The target was DNA-binding protein HU 1 from Chloroflexota, or possibly one domain of it.

Target sequence: MANTLTKTDLIAKVAKDVEIKKDDASAIVGAVLDAIVEALKAGEKVTLTGFGTFEVRKTAARVGTNPRTKEKIQIPAGKRVSFSVGTQLREAVSGKGK

Starting binder sequence: SMSLAQYQILPQLLALAVKYEKDKRILKAMIKFLKKVIKILKKKGDGTEDLIKMYKKILKKAKKKLKAQ

Predicted complex (target, then binder):
């Protein structure tokens, strides 16, 4: 639970489970990740039914405060990538129905 | 080993990957991967027929894209 599963660990698991070379699994994992990036750059949402949705959300311009000087800072509008967890993924992690 | 639920999410990811992939070497790797997944699902049997259809559809698209280059 405290351990981090790395990209390399994921690639090894895919290669083992599908019985393919690690080089081929690496190409597949990389291609999937790159495709998500390309779709988001093109302004598309990536909806994986049951799993979740990646999307780019716009953030509004706002005024912040410098915590050291207490001076107001203008924070311009921007973009951020978000992931919204789908129902099946949420239920799989939390157990039955909760 | 992978569960059937994991095999159901994977087609969506692979369809997206085929859509954007331009490298012939990577497309060939995808085709090998898809054929292997289909073989595994055929061995599992019960409840995999719709899933196999999804993977075959993606495999056809990947082959068509490779030939179009």
């Amino acid at each position: 639970m405290a351990n981090t599963l790395t990209k390399t660990d994921l690639i090894a698991k895919v290669a083992k489970d599908v019985e393919i070379k690690k080089d081929d699994a690496s190409a597949i994992v990389g291609a999937v990740l790159d495709a998500i990036v390309e779709a988001l750059k093109a302004g598309e949402k990536v909806t994986l039914t049951g799993f979740g949705t990646f999307e780019v959300r716009k953030t509004a311009a706002r005024v912040g405060t410098n915590p050291r000087t207490k001076e107001k800072i203008q924070i311009p509008a921007g973009k951020r990538v978000s992931f919204s967890v789908g129902t099946q993924l949420r239920e799989a992690v939390s157990g039955k129905g909760k | 080993s992978m569960s059937l639920a994991q095999y159901q999410i994977l087609p969506q990811l692979l369809a997206l990957a085929v859509k954007y992939e331009k490298d012939k070497r990577i497309l060939k790797a995808m085709i090998k991967f898809l054929k292997k997944v289909i073989k595994i699902l055929k061995k599992k049997g019960d409840g995999t027929e719709d899933l196999i259809k999804m993977y075959k559809k993606i495999l056809k698209k990947a082959k068509k894209k490779l030939k179009a280059q």

All structures, and all gains, losses and ties in binding, were computed rather than measured.

The first mutant carried K36P. Lys36, in the binder's second helix, lay against target Val18, Glu19 and Ile20 and formed a salt bridge with Glu19. Predicted binding was far weaker than for the starting design, which remained the running best. Proline retained only the Val18 contact. It removed the charge pair and probably also strained the helix.

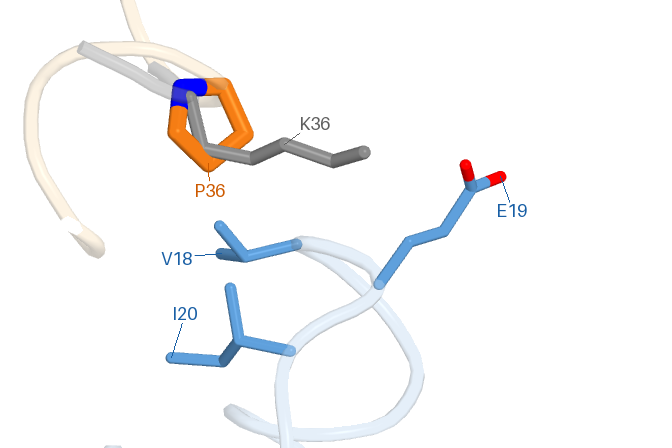
K36P beside target Val18, Glu19 and Ile20, with the old side chain gray, the new one orange and target residues blue. In every panel, a dashed line is a polar contact in that particular model; the discussion ignores those that don't recur across predictions.

The next mutant combined L13M, L16Y and K36L. In the binder's first helix, Leu13 touched target Val32 and Leu48, while Leu16 touched Ala35, Ile36, Ala39 and Val46; Lys36 supplied the salt bridge. In the structural model, these replacements greatly decreased binding. Met13 kept its partners. Tyr16 hydrogen-bonded to the target's Lys45 backbone but lost Ala35 and Ile36, and Leu36 only grazed the target. Either loss could have contributed.

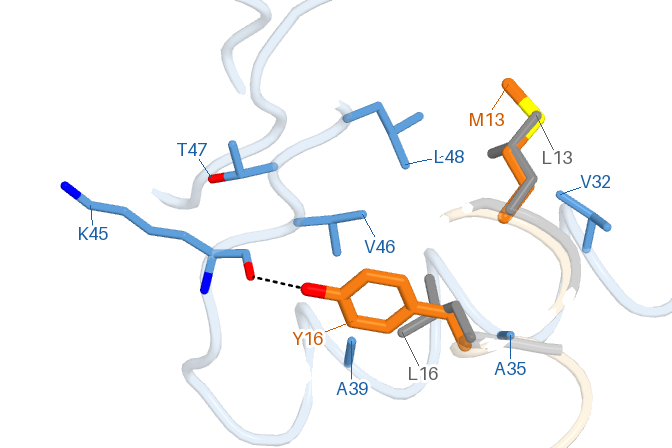
L16Y and L13M with target Val32, Ala35, Ala39 and Lys45 through Leu48.

Q12E altered a first-helix glutamine that rested on target Leu48 and hydrogen-bonded to the backbone of Thr49. The computed verdict was beneficial, and this mutant became the running best. Glu12 kept both interactions, pressed against Thr49 and added a hydrogen bond to its side chain. A carboxylate is a good acceptor, which plausibly suited this polar spot on the target's strand.

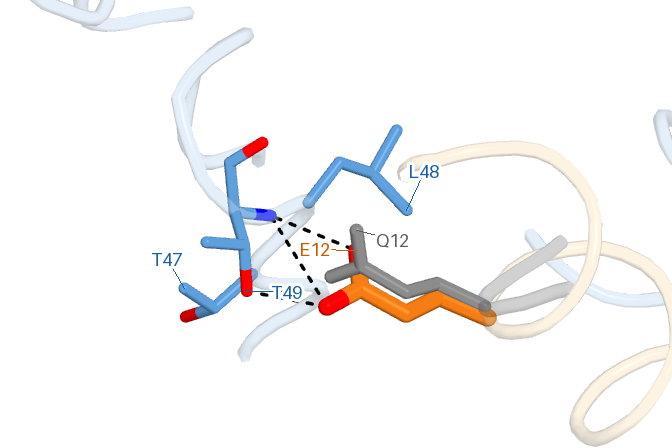
Q12E with target Thr47, Leu48 and Thr49.

I9T, I40L and K61M followed. Binder Ile9 touched target Leu48 and Phe51, Ile40 touched Val18, and Lys61, in the third helix, had no lasting contact. Predicted binding was weaker than for the running best. Thr9 kept its partners and hydrogen-bonded to the target's Thr49 backbone, while the other positions' contacts were unchanged. A polar group may have suited these hydrophobic neighbors poorly, but threonine was not tested alone.

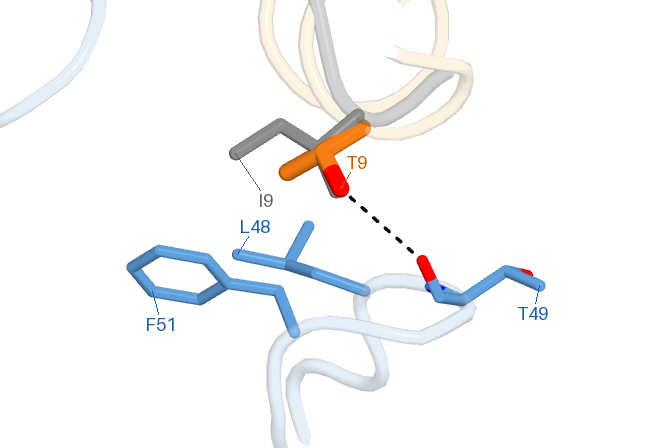
I9T with target Leu48, Thr49 and Phe51.

M30F replaced a second-helix methionine lying on target Ile28. According to the model, it decreased binding. Phe30 touched both Ile28 and target Ala31, while binder Ala17 lost its own contact with Ala31. The rigid ring may have crowded a space that flexible methionine fitted.

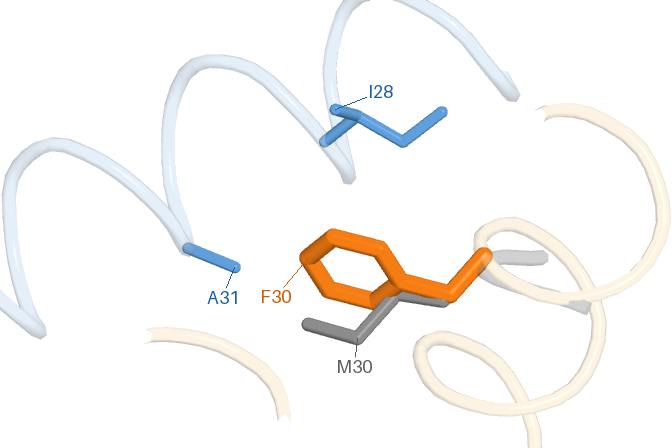
M30F with target Ile28 and Ala31.

K32R, F33M and I40L all fell in the second helix. Binder Lys32 paired with target Asp24, Phe33 covered Val18, Ile20 and Ile28, and Ile40 touched Val18. The predicted effect was favorable, and all three entered the running best. Each kept its partners, and binder Ala29 gained target Ile28. Methionine may have let the helix settle closer, although no single replacement could be credited.

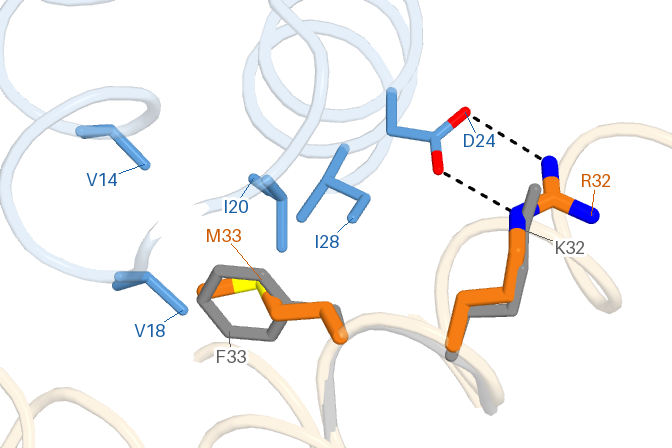
F33M and K32R with target Val14, Val18, Ile20, Asp24 and Ile28.

Next came L4W, L16V and A29Y. Binder Leu4 touched target Val14 and Asp17, Leu16 touched Ala35, Ile36 and Val46, and Ala29 lay against Asp24 and Ile28. Modelled binding fell far below that of the running best. Trp4 lay elsewhere, on target Phe51, Gln88 and Leu89; Val16 kept only Ala35; Tyr29 met only Ala27; and the Lys36 salt bridge disappeared. The altered side-chain sizes apparently shifted the binder's fit.

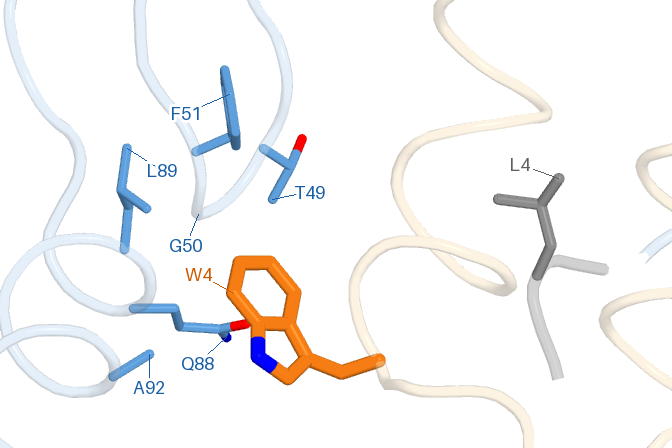
L4W, with the old binder laid onto the new pose, near target Thr49, Gly50, Phe51, Gln88, Leu89 and Ala92.

Another mutant combined Q8H, L14F and A29S. Binder Gln8 and Leu14 only brushed target Thr49 and Ile28, respectively, while Ala29 sat on Asp24 and Ile28. The model showed a large decrease in binding. His8 made no lasting contact, Phe14 leaned on Ile28, and Ser29 hydrogen-bonded to Asp24 but left Ile28. The new bond may have been a poor exchange for close nonpolar packing, or the added ring may have crowded the site.

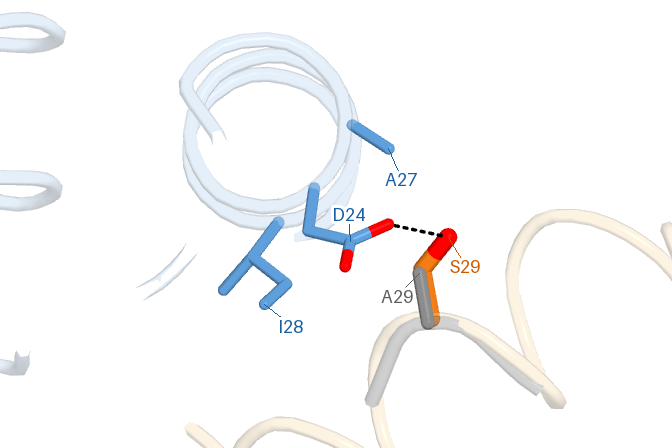
A29S with target Asp24, Ala27 and Ile28.

K36R returned to the binder lysine that lay along target Val18, Glu19 and Ile20 and paired with Glu19. The computed effect was negligible, and lysine stayed. Arg36 touched Glu19 and Ile20, trading the salt bridge for a hydrogen bond to the Glu19 backbone. Either long, basic side chain seemed to suit this loop.

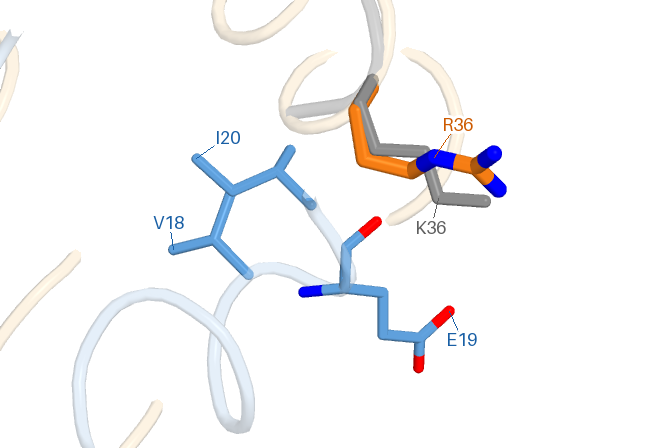
K36R with target Val18, Glu19 and Ile20.

K36R was then combined with P11A and Y20K. Besides the same Lys36, this involved two first-helix residues: Pro11, with no lasting target contact, and Tyr20, which lay on target Ala35, Glu38 and Ala39. Predicted binding was stronger, making this mutant the running best. Lys20 kept those contacts and added a salt bridge to target Glu44, Arg36 paired with Glu19, and Ala11 stayed clear of the target. Since K36R alone had been neutral, the gain probably involved the new charge pair, a steadier helix without proline, or both.

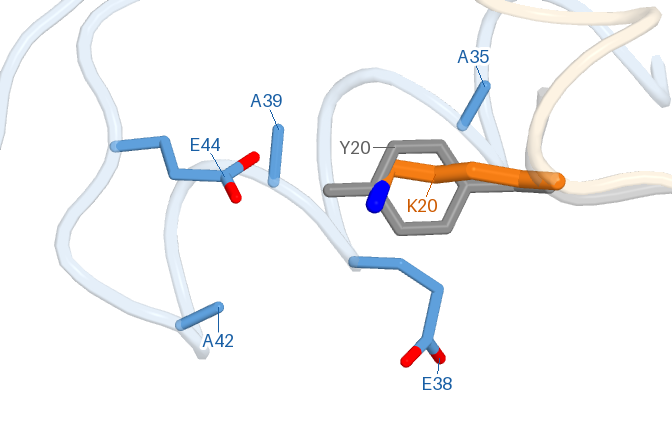
Y20K with target Ala35, Glu38, Ala39, Ala42 and Glu44.

E21R changed a binder loop residue that scarcely reached target Ala31. In the model, binding was essentially unaffected, and the replacement was not kept. Arg21 lay against target Ala31 and Asp34 and formed salt bridges with Asp34 and Glu38. Such pairs may only have repaid the cost of shedding water and ordering a flexible side chain.

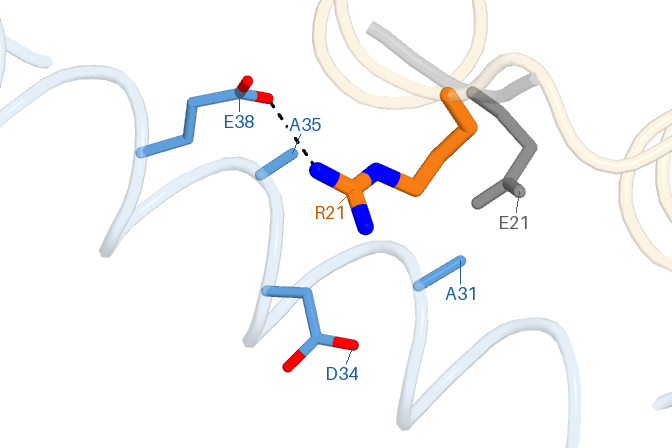
E21R with target Ala31, Asp34, Ala35 and Glu38.

M2Q, L14F and R36L came next. Binder Met2 touched target Asp17, Leu14 grazed Ile28, and Arg36 lay on Glu19 and Ile20, pairing with Glu19. The predicted verdict was strongly detrimental. Gln2 lost its contact, Phe14 met Ile28, and Leu36 hardly reached the target; binder Ala29 and Leu40 also lost Ile28 and Val18, respectively. The missing positive charge was a likely cause, although Phe14 had also appeared in an earlier steep decline.

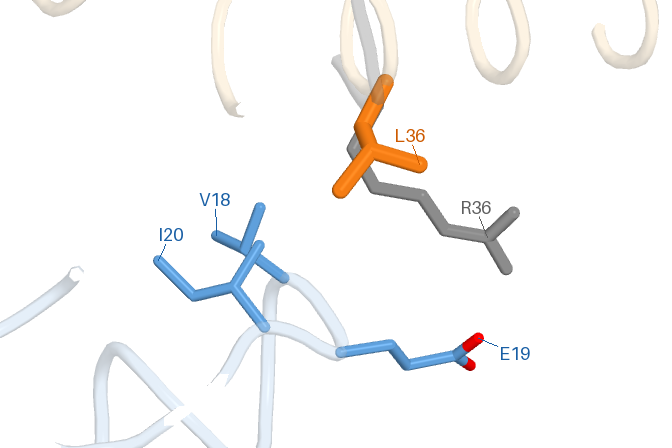
R36L with target Val18, Glu19 and Ile20.

M2H, L13F and A17V were tried together. Binder Met2 touched target Asp17, Leu13 touched Val32 and Leu48, and Ala17 touched Val32. Computed binding was about level with the running best, which was retained. His2 lost its contact, while Phe13 added target Phe51 and Val17 added Ala31. However, binder Leu16 lost Ile36 and Val46, and Glu12 lost its bond to the Thr49 side chain, so gains and losses may have cancelled.

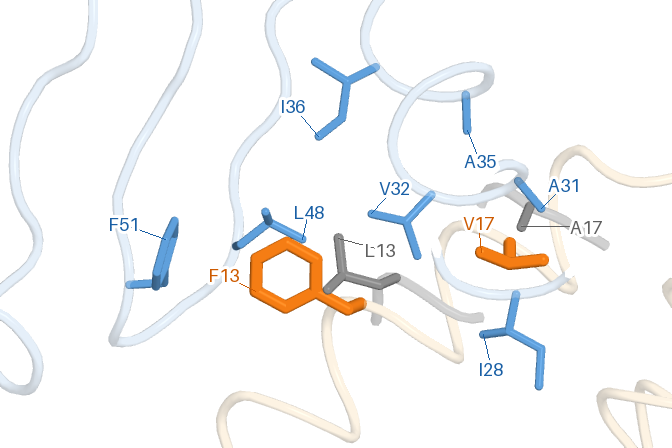
L13F and A17V with target Ile28, Ala31, Val32, Ala35, Ile36, Leu48 and Phe51.

E12R, A17Q and M33A spanned both contacting helices. Binder Glu12 hydrogen-bonded to target Thr49, Ala17 touched Val32, and Met33 covered Val18, Ile20 and Ile28. According to the model, binding decreased sharply. No reliable placement of the binder emerged, so new contacts could not be assigned. Losing an acceptor, placing a polar group against valine and shortening a hydrophobic side chain were all plausible causes.

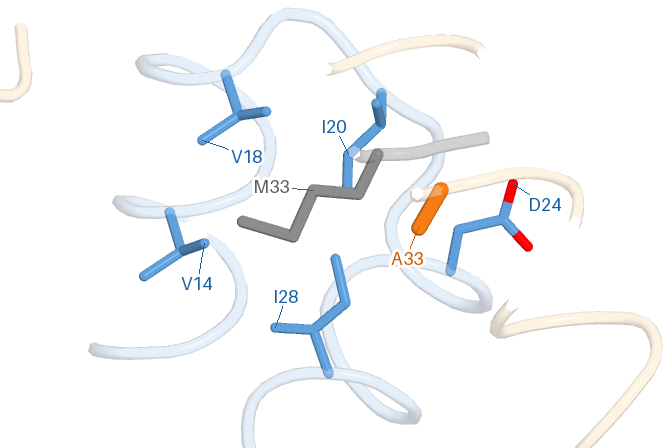
M33A with target Val14, Val18, Ile20, Asp24 and Ile28.

In the Q8E, R32A and L40H mutant, the original binder residues had, in order, brushed target Thr49, paired with Asp24 and touched Val18. The computed effect was unfavorable. Glu8 and Ala32 made no lasting contacts, while His40 touched Val18 and Glu19. Loss of the Asp24 salt bridge was a likely, though unproven, explanation.

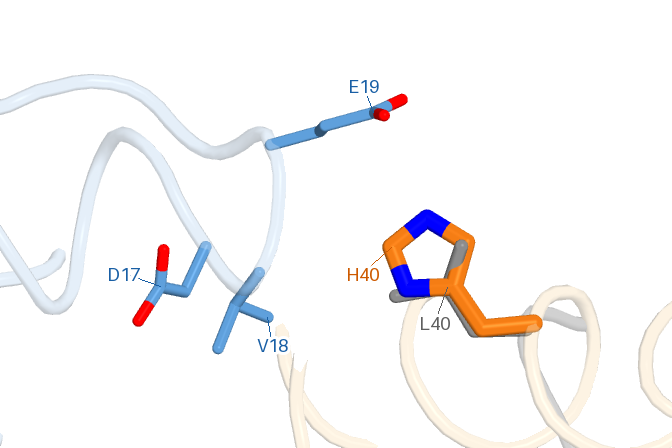
L40H with target Asp17, Val18 and Glu19.

R32K restored the starting residue at the binder position paired with target Asp24. Predicted binding matched the running best, and arginine stayed. Lys32 preserved the salt bridge, suggesting that either positive residue served and that the earlier gain from K32R, F33M and I40L owed little to arginine.

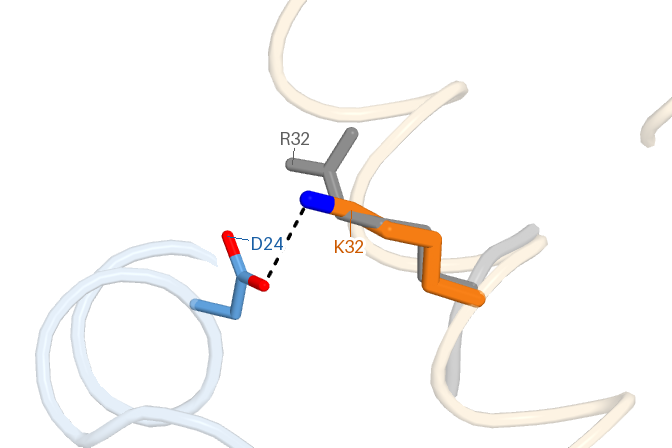
R32K with target Asp24.

I9V, E21Q and L40A followed. Binder Ile9 touched target Phe51, Glu21 grazed Ala31, and Leu40 touched Val18. The model left binding about unchanged, and none was kept. Val9 met target Leu48 instead, Gln21 stayed marginal, and Ala40 lost its contact. Position 40 therefore seemed to contribute little.

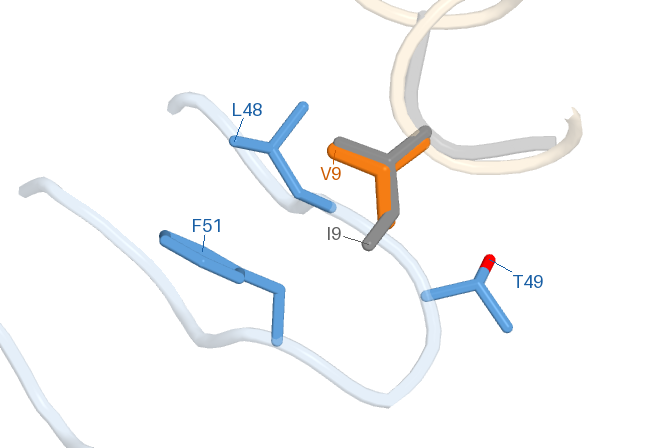
I9V with target Leu48, Thr49 and Phe51.

I9V was also combined with I26L and R36K. Binder Ile9 rested on target Phe51, Ile26 skimmed Ala27 and Ala31, and Arg36 touched Ile20 and paired with Glu19. The predicted effect was inconsequential, leaving the running best in place. Val9 again moved to Leu48, Leu26 settled on Ala27, and Lys36 kept the salt bridge. Each replacement preserved its position's chemistry, which probably explained the tolerance.

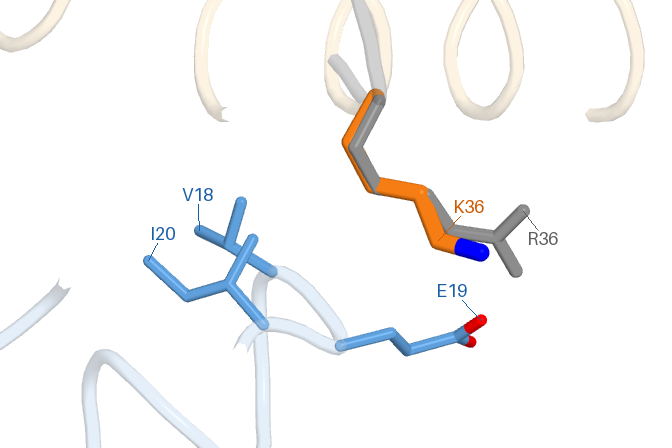
R36K with target Val18, Glu19 and Ile20.

A further mutant carried E12L, L16Q and A29H. Binder Glu12 bonded to target Thr49, Leu16 lay on Ala35, Ile36 and Val46, and Ala29 sat against Asp24 and Ile28. Predicted binding was far weaker than for the running best, and the complex was too uncertain for contacts to be read. Leucine could not supply side-chain hydrogen bonds, glutamine brought polarity to a hydrophobic patch, and histidine added bulk; any of these might have been responsible.

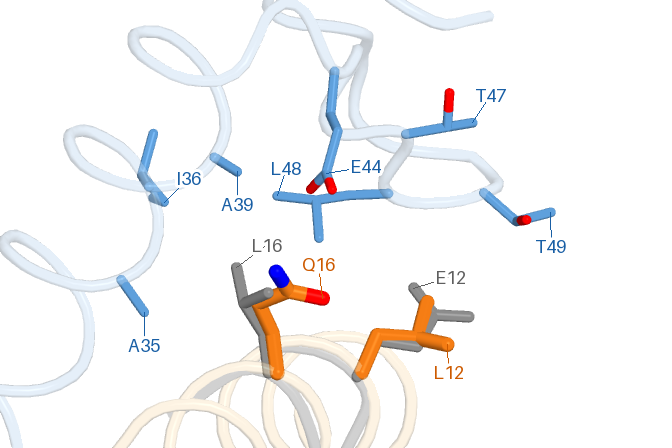
E12L and L16Q with target Ala35, Ile36, Ala39, Glu44, Thr47, Leu48 and Thr49.

The best design overall carried P11A, Q12E, Y20K, K32R, F33M, K36R and I40L. Its interface was modelled with confidence, and its predicted binding was far stronger than that of the starting design.

Final binder sequence: SMSLAQYQILAELLALAVKKEKDKRILKAMIRMLKRVIKLLKKKGDGTEDLIKMYKKILKKAKKKLKAQ

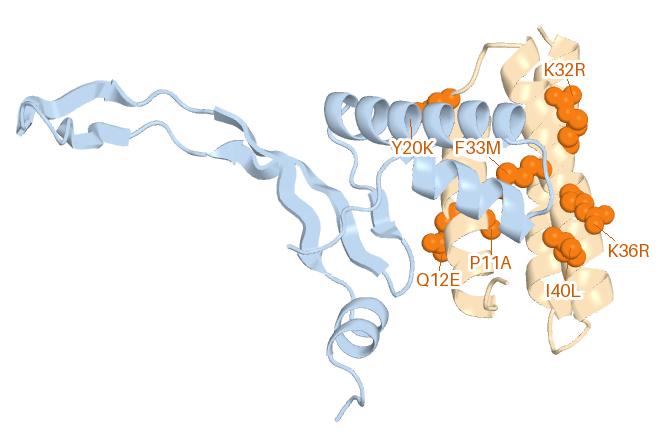
The final complex, with the target pale blue, the binder pale orange and side chains that differ from the start as orange spheres.

The predictions favored a hydrophobic center bordered by polar partners. On the binder's first helix, they favored nonpolar residues at 9, 13 and 17 against target Phe51, Leu48 and Val32, and leucine at 16 against Ala35, Ile36 and Val46. On the second, they favored alanine at 29 and methionine at 30 against target Ile28, and methionine at 33 across Val18, Ile20 and Ile28. At the edges, the preferred binder residues were glutamate at 12 for target Thr49, lysine at 20 for Glu44, and lysine or arginine at 32 and 36 for Asp24 and Glu19.

The predictions argued against proline at binder position 36 and phenylalanine at 30. Less directly, because other replacements accompanied them, they disfavored removing the positive charge at 32 or 36, replacing Leu16 or Ala29, losing the acceptor at 12, and introducing threonine at 9, phenylalanine at 14 or alanine at 33. Extra contacts, even salt bridges from the loop at 21, did not in themselves improve predicted binding.